User: The target is ClpS, the ATP-dependent Clp protease adapter protein from Leptothrix cholodnii: MSDQKPNTPNVPAPPDDGQGAVIAEKQLQRVEPPRVYQVVMLNDDFTPMEFVVMVLQQFFRHDLEAATQIMLKIHHEGRAVCGVYTQDVAATKVEMVQAAARRAGHPLQCTMEVA

The starting design is an 83-residue minibinder: EPEETVKYYVEEIKKYIALLEELLKLAKDPDDKEMIKDLMEILKELADFIKWHGKVSEDFKRYFKELVGRVKQIAERVRRLGQ

The two are predicted to dock like this:
Amino acid sequence: MSDQKPNTPNVPAPPDDGQGAVIAEKQLQRVEPPRVYQVVMLNDDFTPMEFVVMVLQQFFRHDLEAATQIMLKIHHEGRAVCGVYTQDVAATKVEMVQAAARRAGHPLQCTMEVA
Amino acid sequence: EPEETVKYYVEEIKKYIALLEELLKLAKDPDDKEMIKDLMEILKELADFIKWHGKVSEDFKRYFKELVGRVKQIAERVRRLGQ
């Protein structure tokens, strides 16, 4: 069963369809907006509060008040969302945070999940 | 002892909030006013956090000391520019 169409602009051509109608339809049924991911920071007892706040300011562009609120939420709830991004941006944020933490000698854990 | 330590830091936090309330009345630069309001909100959240947590960690004490430094910096700026 071939594909006939979706977002194909169908040219209503007769059976002689050599004109690039080709068309069709798997493309229509697969158009979705890009998924967004949330980057999540997890609590631990060893990463300093000041380091967490610095990371939130530097890599997630939060001001001091928002970064502090997120840091306290991490302590209170065990985790908090740091920001929401497209998949590639979120993955880059996770990698940068984990690299910075390891370079500073902290066990900070950061991950991403579909929002 | 943890209860006494929490009470001590809550009272210290209240003193800095009161200072910031005074500074907000004196500040004229909109950016300075925003920083003062942010610091007041942060300090209120820190007090709520240690009341909930029931203790004041050494990590918290270091973070609080950093915030006090910021309060002192904005206080100095507001008083200098308000003259």

Where do they meet?

Advisor: The site is mostly helical, comprising the target's M49, E50, V53, L64, E65, T68, Q69, M71, L72, H75 and H76, with T47 and P48 in a loop. The binder's second helix lies along the target from D63 to H76. Its third helix covers the patch around the target's M49 and reaches across to L64. All structures and binding effects here are computational predictions, with no experimental measurements behind them.

User: Should I prioritize E41R/R70E when choosing which binders to make?

Advisor: No, deprioritize it; predicted binding falls. In the starting design, the binder's E41, on helix 2, rests against the similarly charged target E65, while R70, on helix 3, lies against target L64. After both replacements, the binder cannot be placed reliably, so its new contacts are unknown and neither replacement can be blamed alone. The starting design remains the current lead.

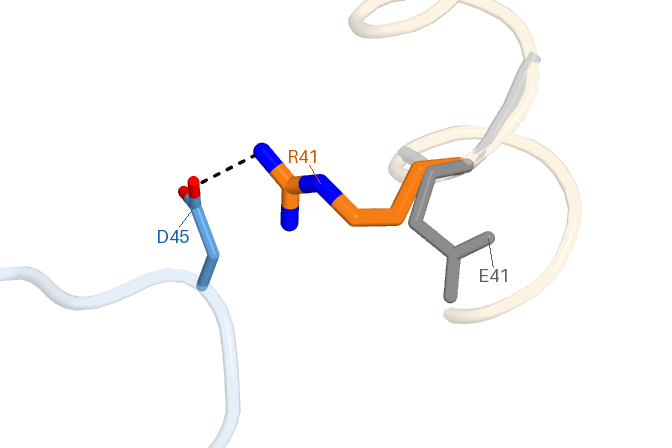
E41R is shown with target D45, the old binder laid onto the new pose, with the old side chain gray, the new one orange and the target residue blue. Only one of the repeated predictions is pictured each time, with dashes for its possible hydrogen bonds; the discussion ignores those that don't recur across predictions.

User: Tell me whether Y63V leaves binding better or worse than in the current lead.

Advisor: Worse, by prediction. The binder's Y63, on helix 3, nestles among the target's M49, E50, V53, T68 and M71 and hydrogen-bonds to T68. With valine, no dependable arrangement of the complex emerges. A short, branched side chain probably cannot span the surface that an aromatic ring covers. Y63 stays.

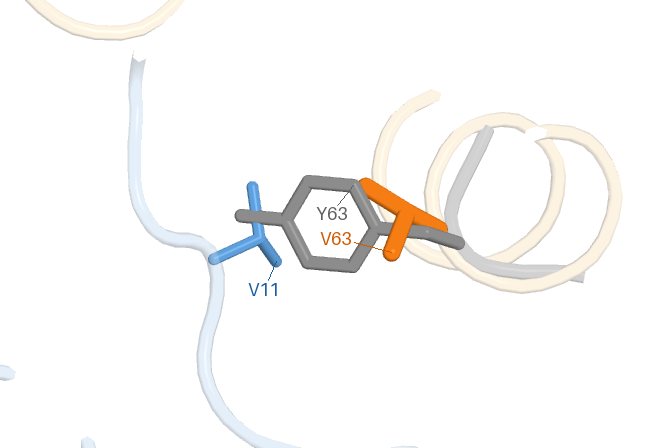
Y63V is shown with target V11, the old binder superimposed on the new pose.

User: Will the target be bound less tightly after W52A?

Advisor: No, it is predicted to be bound more tightly. The binder's W52, on helix 2, touches target H76 and hydrogen-bonds to it. Alanine makes no lasting contact, but the neighboring binder residue H53 now settles against H76. The bulky tryptophan may have hindered a better fit despite its own contacts. W52A is carried forward.

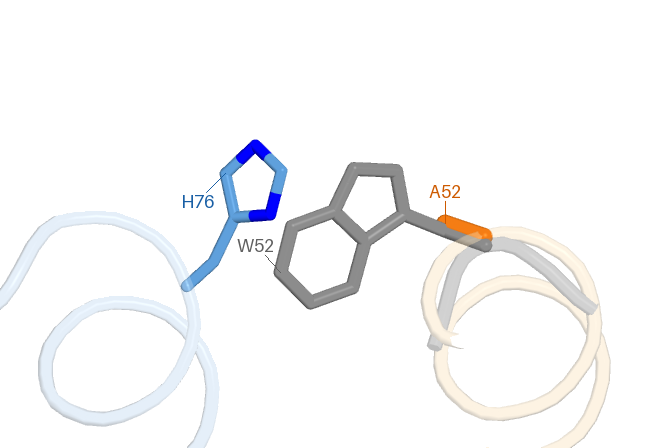
W52A is shown with target H76.

User: Is the E45Q variant predicted to improve on the current lead?

Advisor: No, it is probably a step backward. The binder's E45, on helix 2, sits near the negative target E65 and both touches and hydrogen-bonds to target Q69. Glutamine removes that charge pairing and still touches Q69, but loses the hydrogen bond. Elsewhere, binder L67 meets target L64, binder E41 is no longer close to target E65, and binder H53 leaves target H76. The lost contacts may outweigh the relief from repulsion, so E45 is kept.

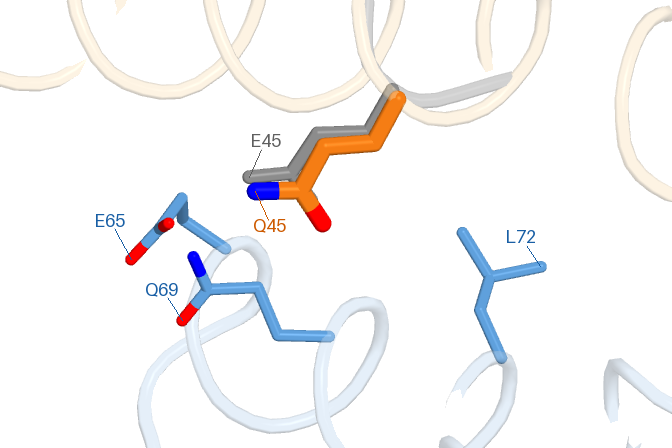
E45Q is shown with target E65, Q69 and L72.

User: Should D38S be a priority among the binders to make?

Advisor: Yes, prioritize it; predicted binding rises sharply. The binder's D38, on helix 2, presses against target E65 and lies near target D63, bringing negative charges together. The small, neutral serine only grazes E65, and binder F60 gains a contact with target M49. Relief of repulsion at this acidic patch is the likely explanation. The current lead now carries D38S/W52A.

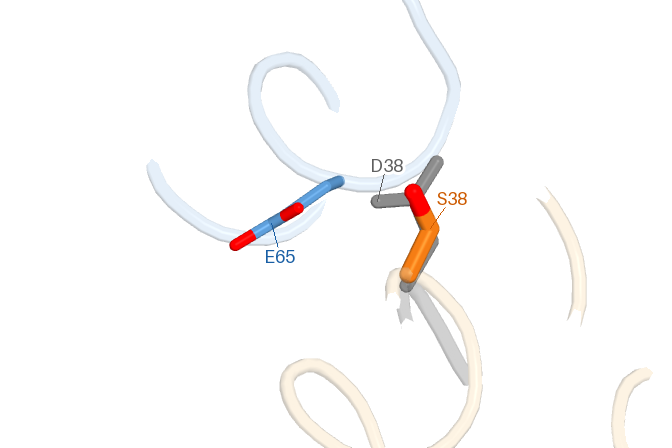
D38S is shown with target E65.

User: Does H53E leave the binder holding the target better or worse?

Advisor: Neither; modelled binding looks about equal. In the current lead, the binder's H53, on helix 2, no longer has a consistent target contact, and glutamate merely brushes target H76. The position seems too peripheral for this replacement to matter, and it is not adopted.

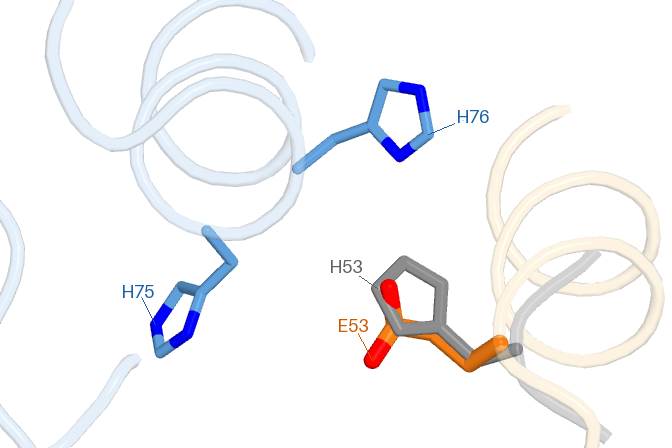
H53E is shown with target H75 and H76.

User: Will the target be held less tightly after R70V?

Advisor: Yes, far less tightly, according to the prediction. The binder's R70 lies against target L64, whereas the valine variant adopts a different pose, with V70 against target V84. Arginine has a long hydrocarbon stem beneath its charged tip, and that reach may help hold helix 3 in place. This step also suggests that losing R70 could have contributed to the E41R/R70E result. R70 stays.

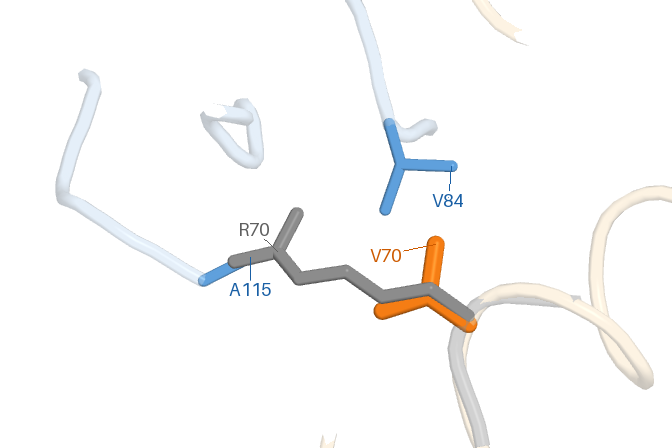
R70V is shown with target V84 and A115, the old binder laid onto the new pose.

User: Is F49I/R70Y expected to be an improvement on the current lead?

Advisor: No, a large step backward. In the current lead, the binder's F49, on helix 2, contacts the target's M49, L72, H75 and H76, while binder R70 meets target L64. The double variant has no trustworthy placement. Isoleucine lacks phenylalanine's broad, flat face, and tyrosine lacks arginine's flexibility and charge. Either loss could matter, and this step cannot separate them. Neither replacement is kept.

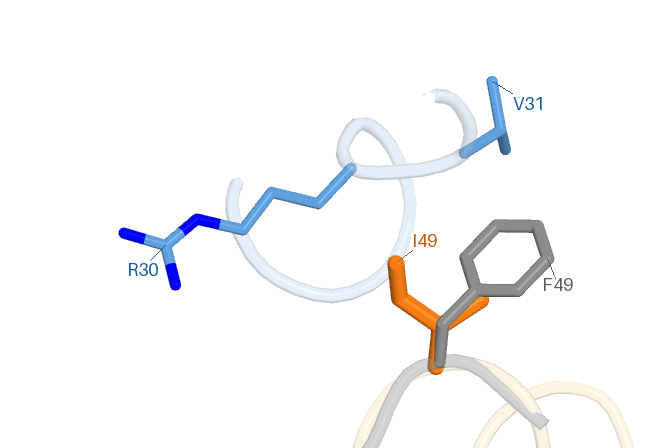
F49I is shown with target R30 and V31, the old binder overlaid on the new pose.

User: Should I prioritize E45T?

Advisor: No, deprioritize it; computed binding falls. The binder's E45 rests against target Q69 in the current lead, and the shorter threonine touches target L72 instead. Taken with E45Q, this suggests that glutamate's length and carboxylate together suit Q69. The current lead is unchanged.

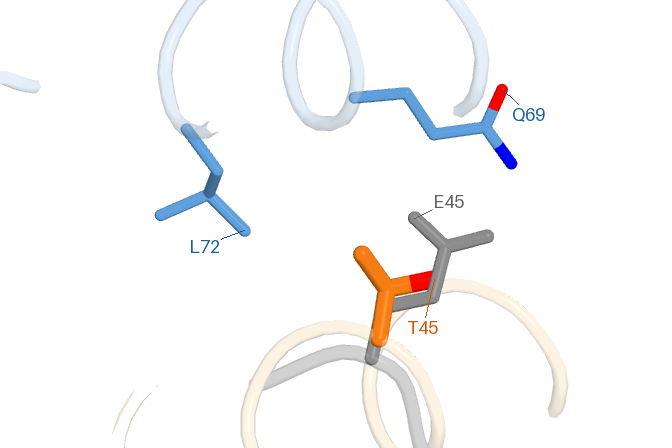
E45T is shown with target Q69 and L72.

User: Tell me whether L46F makes binding better or worse.

Advisor: Far worse, as modelled. The binder's L46, on helix 2, makes a hydrophobic contact with target L72. With phenylalanine, the binder finds no convincing position on the target. The larger, rigid ring may not fit where leucine does, though there are no reliable new contacts to confirm that. L46 is retained.

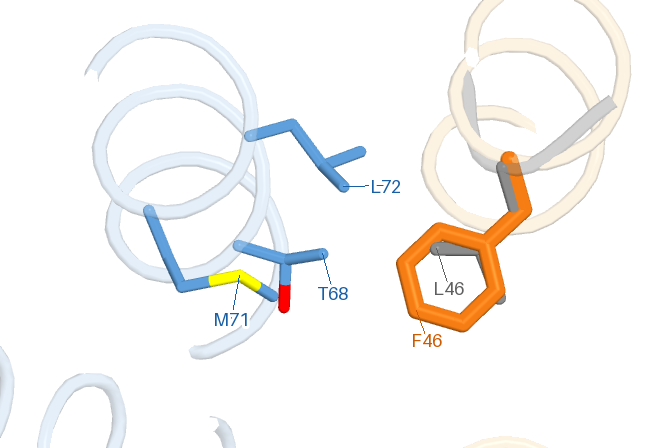
L46F is shown with target T68, M71 and L72, the old binder superimposed on the new pose.

User: Will I42A loosen the hold on the target?

Advisor: Yes, the predicted hold is much weaker. The binder's I42, on helix 2, fits against the target's L64, E65 and T68. Alanine still touches L64 and T68 but loses E65. The surroundings shift too: binder L39 and L67 gain contact with target L64, while binder R70 loses it and binder F49 parts from target M49. Isoleucine's bulk probably helps seat both helices, so it stays.

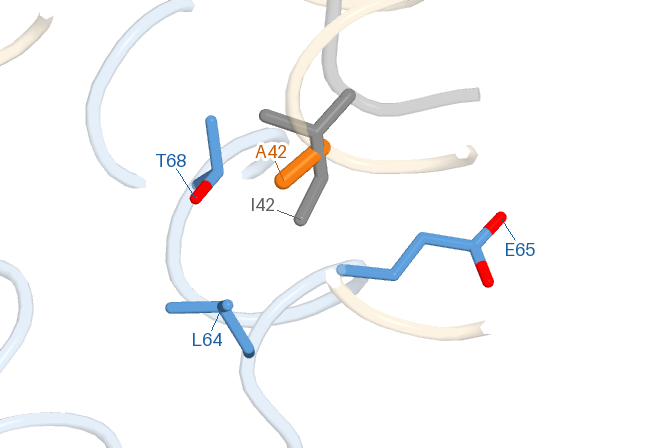
I42A is shown with target L64, E65 and T68.

User: Is the Y63F/L67I variant predicted to improve on the current lead?

Advisor: No, it is roughly equal. The binder's F63 keeps tyrosine's contacts with the target's M49, E50, V53, T68 and M71, but has no hydroxyl to hydrogen-bond to T68. At binder position 67, on helix 3, both leucine and isoleucine only skim target L64. Binder F60 also loses its contact with target M49. Set beside Y63V, this suggests that the ring matters more than the hydrogen bond, although the paired replacements could offset each other. The current lead stands.

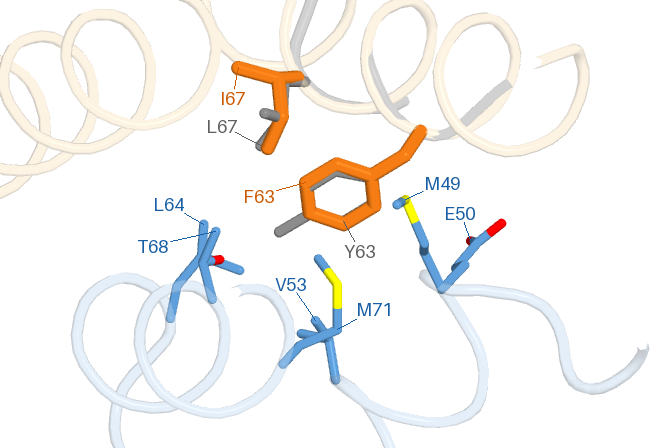
Y63F/L67I is shown with target M49, E50, V53, L64, T68 and M71.

User: Should I prioritize E41R/L67I when choosing what to make?

Advisor: Yes, though predicted binding rises only slightly. The binder's E41 puts a negative charge against target E65, whereas R41 keeps the contact and forms a salt bridge. Binder I67 now sits against target L64, which leucine only brushed. Turning repulsion into attraction plausibly helps, as might the closer packing, but neither replacement is tested alone. Both join the current lead.

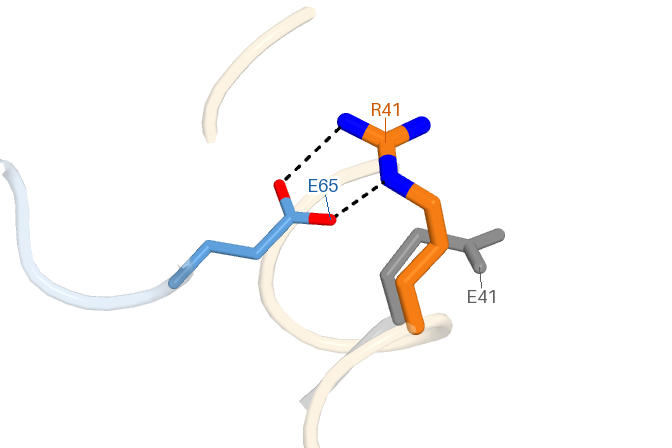
E41R is shown with target E65.

User: Does D59N leave binding better or worse than in the current lead?

Advisor: Neither; predicted binding is about the same. The binder's D59, on helix 3, touches the target's P48 and M49 and hydrogen-bonds to the M49 backbone. Asparagine keeps these interactions and adds a hydrogen bond to the backbone of target T47, while binder R62 gains a salt bridge with target E50. The contacts do not explain why no benefit follows. D59 stays.

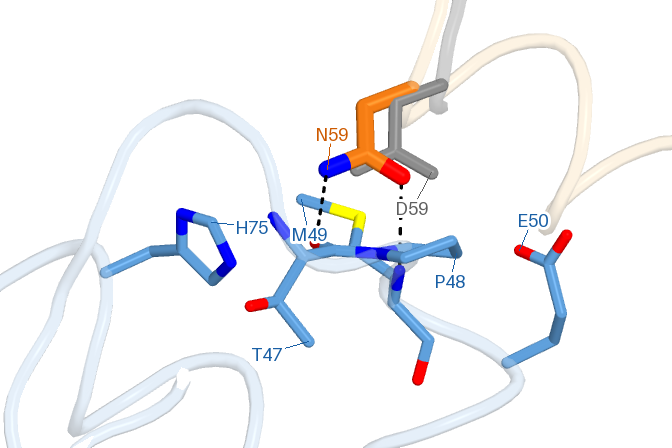
D59N is shown with target T47, P48, M49, E50 and H75.

User: Which design comes out best overall?

Advisor: The D38S/E41R/W52A/L67I variant, which is predicted to bind far better than the starting design and has a confidently modelled interface. Its sequence is: EPEETVKYYVEEIKKYIALLEELLKLAKDPDDKEMIKSLMRILKELADFIKAHGKVSEDFKRYFKEIVGRVKQIAERVRRLGQ

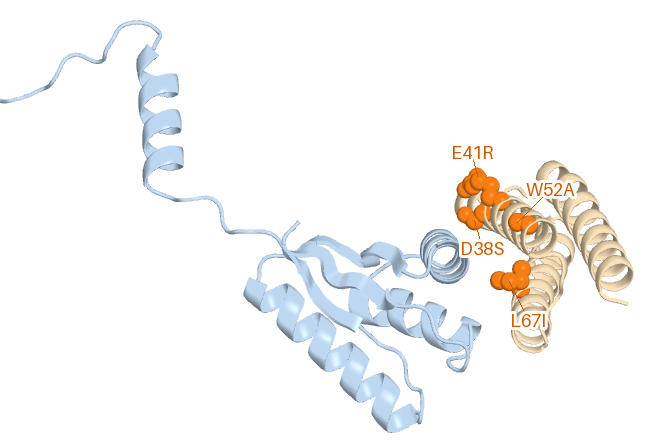
The whole final complex is shown with the target pale blue, the binder pale orange and the side chains that differ from the start as orange spheres.

User: What does this target want from a binder?

Advisor: The predictions favor a closely fitted hydrophobic core. On the binder, that means isoleucine's bulk at 42 against target L64 and E65, leucine rather than phenylalanine at 46 against target L72, and an aromatic ring at 63 over target M49, V53 and M71. Binder F49, against target M49, L72 and H75, also looks worth keeping, though it is never replaced alone.

Around that core, they favor the binder's long R70 beside target L64 and probably its E45 facing target Q69. Near the target's acidic D63 and E65, a small, neutral side chain suits binder position 38, where serine hydrogen-bonds to E65 in the final model. Binder R41 and I67 together add a little, and alanine is preferred to tryptophan at 52. Binder position 59 accepts aspartate or asparagine against the target's M49 backbone.

The predictions argue against an acid at binder position 38, against shrinking 42, 63 or 70 to a small side chain, and against assuming that extra hydrogen bonds mean tighter binding.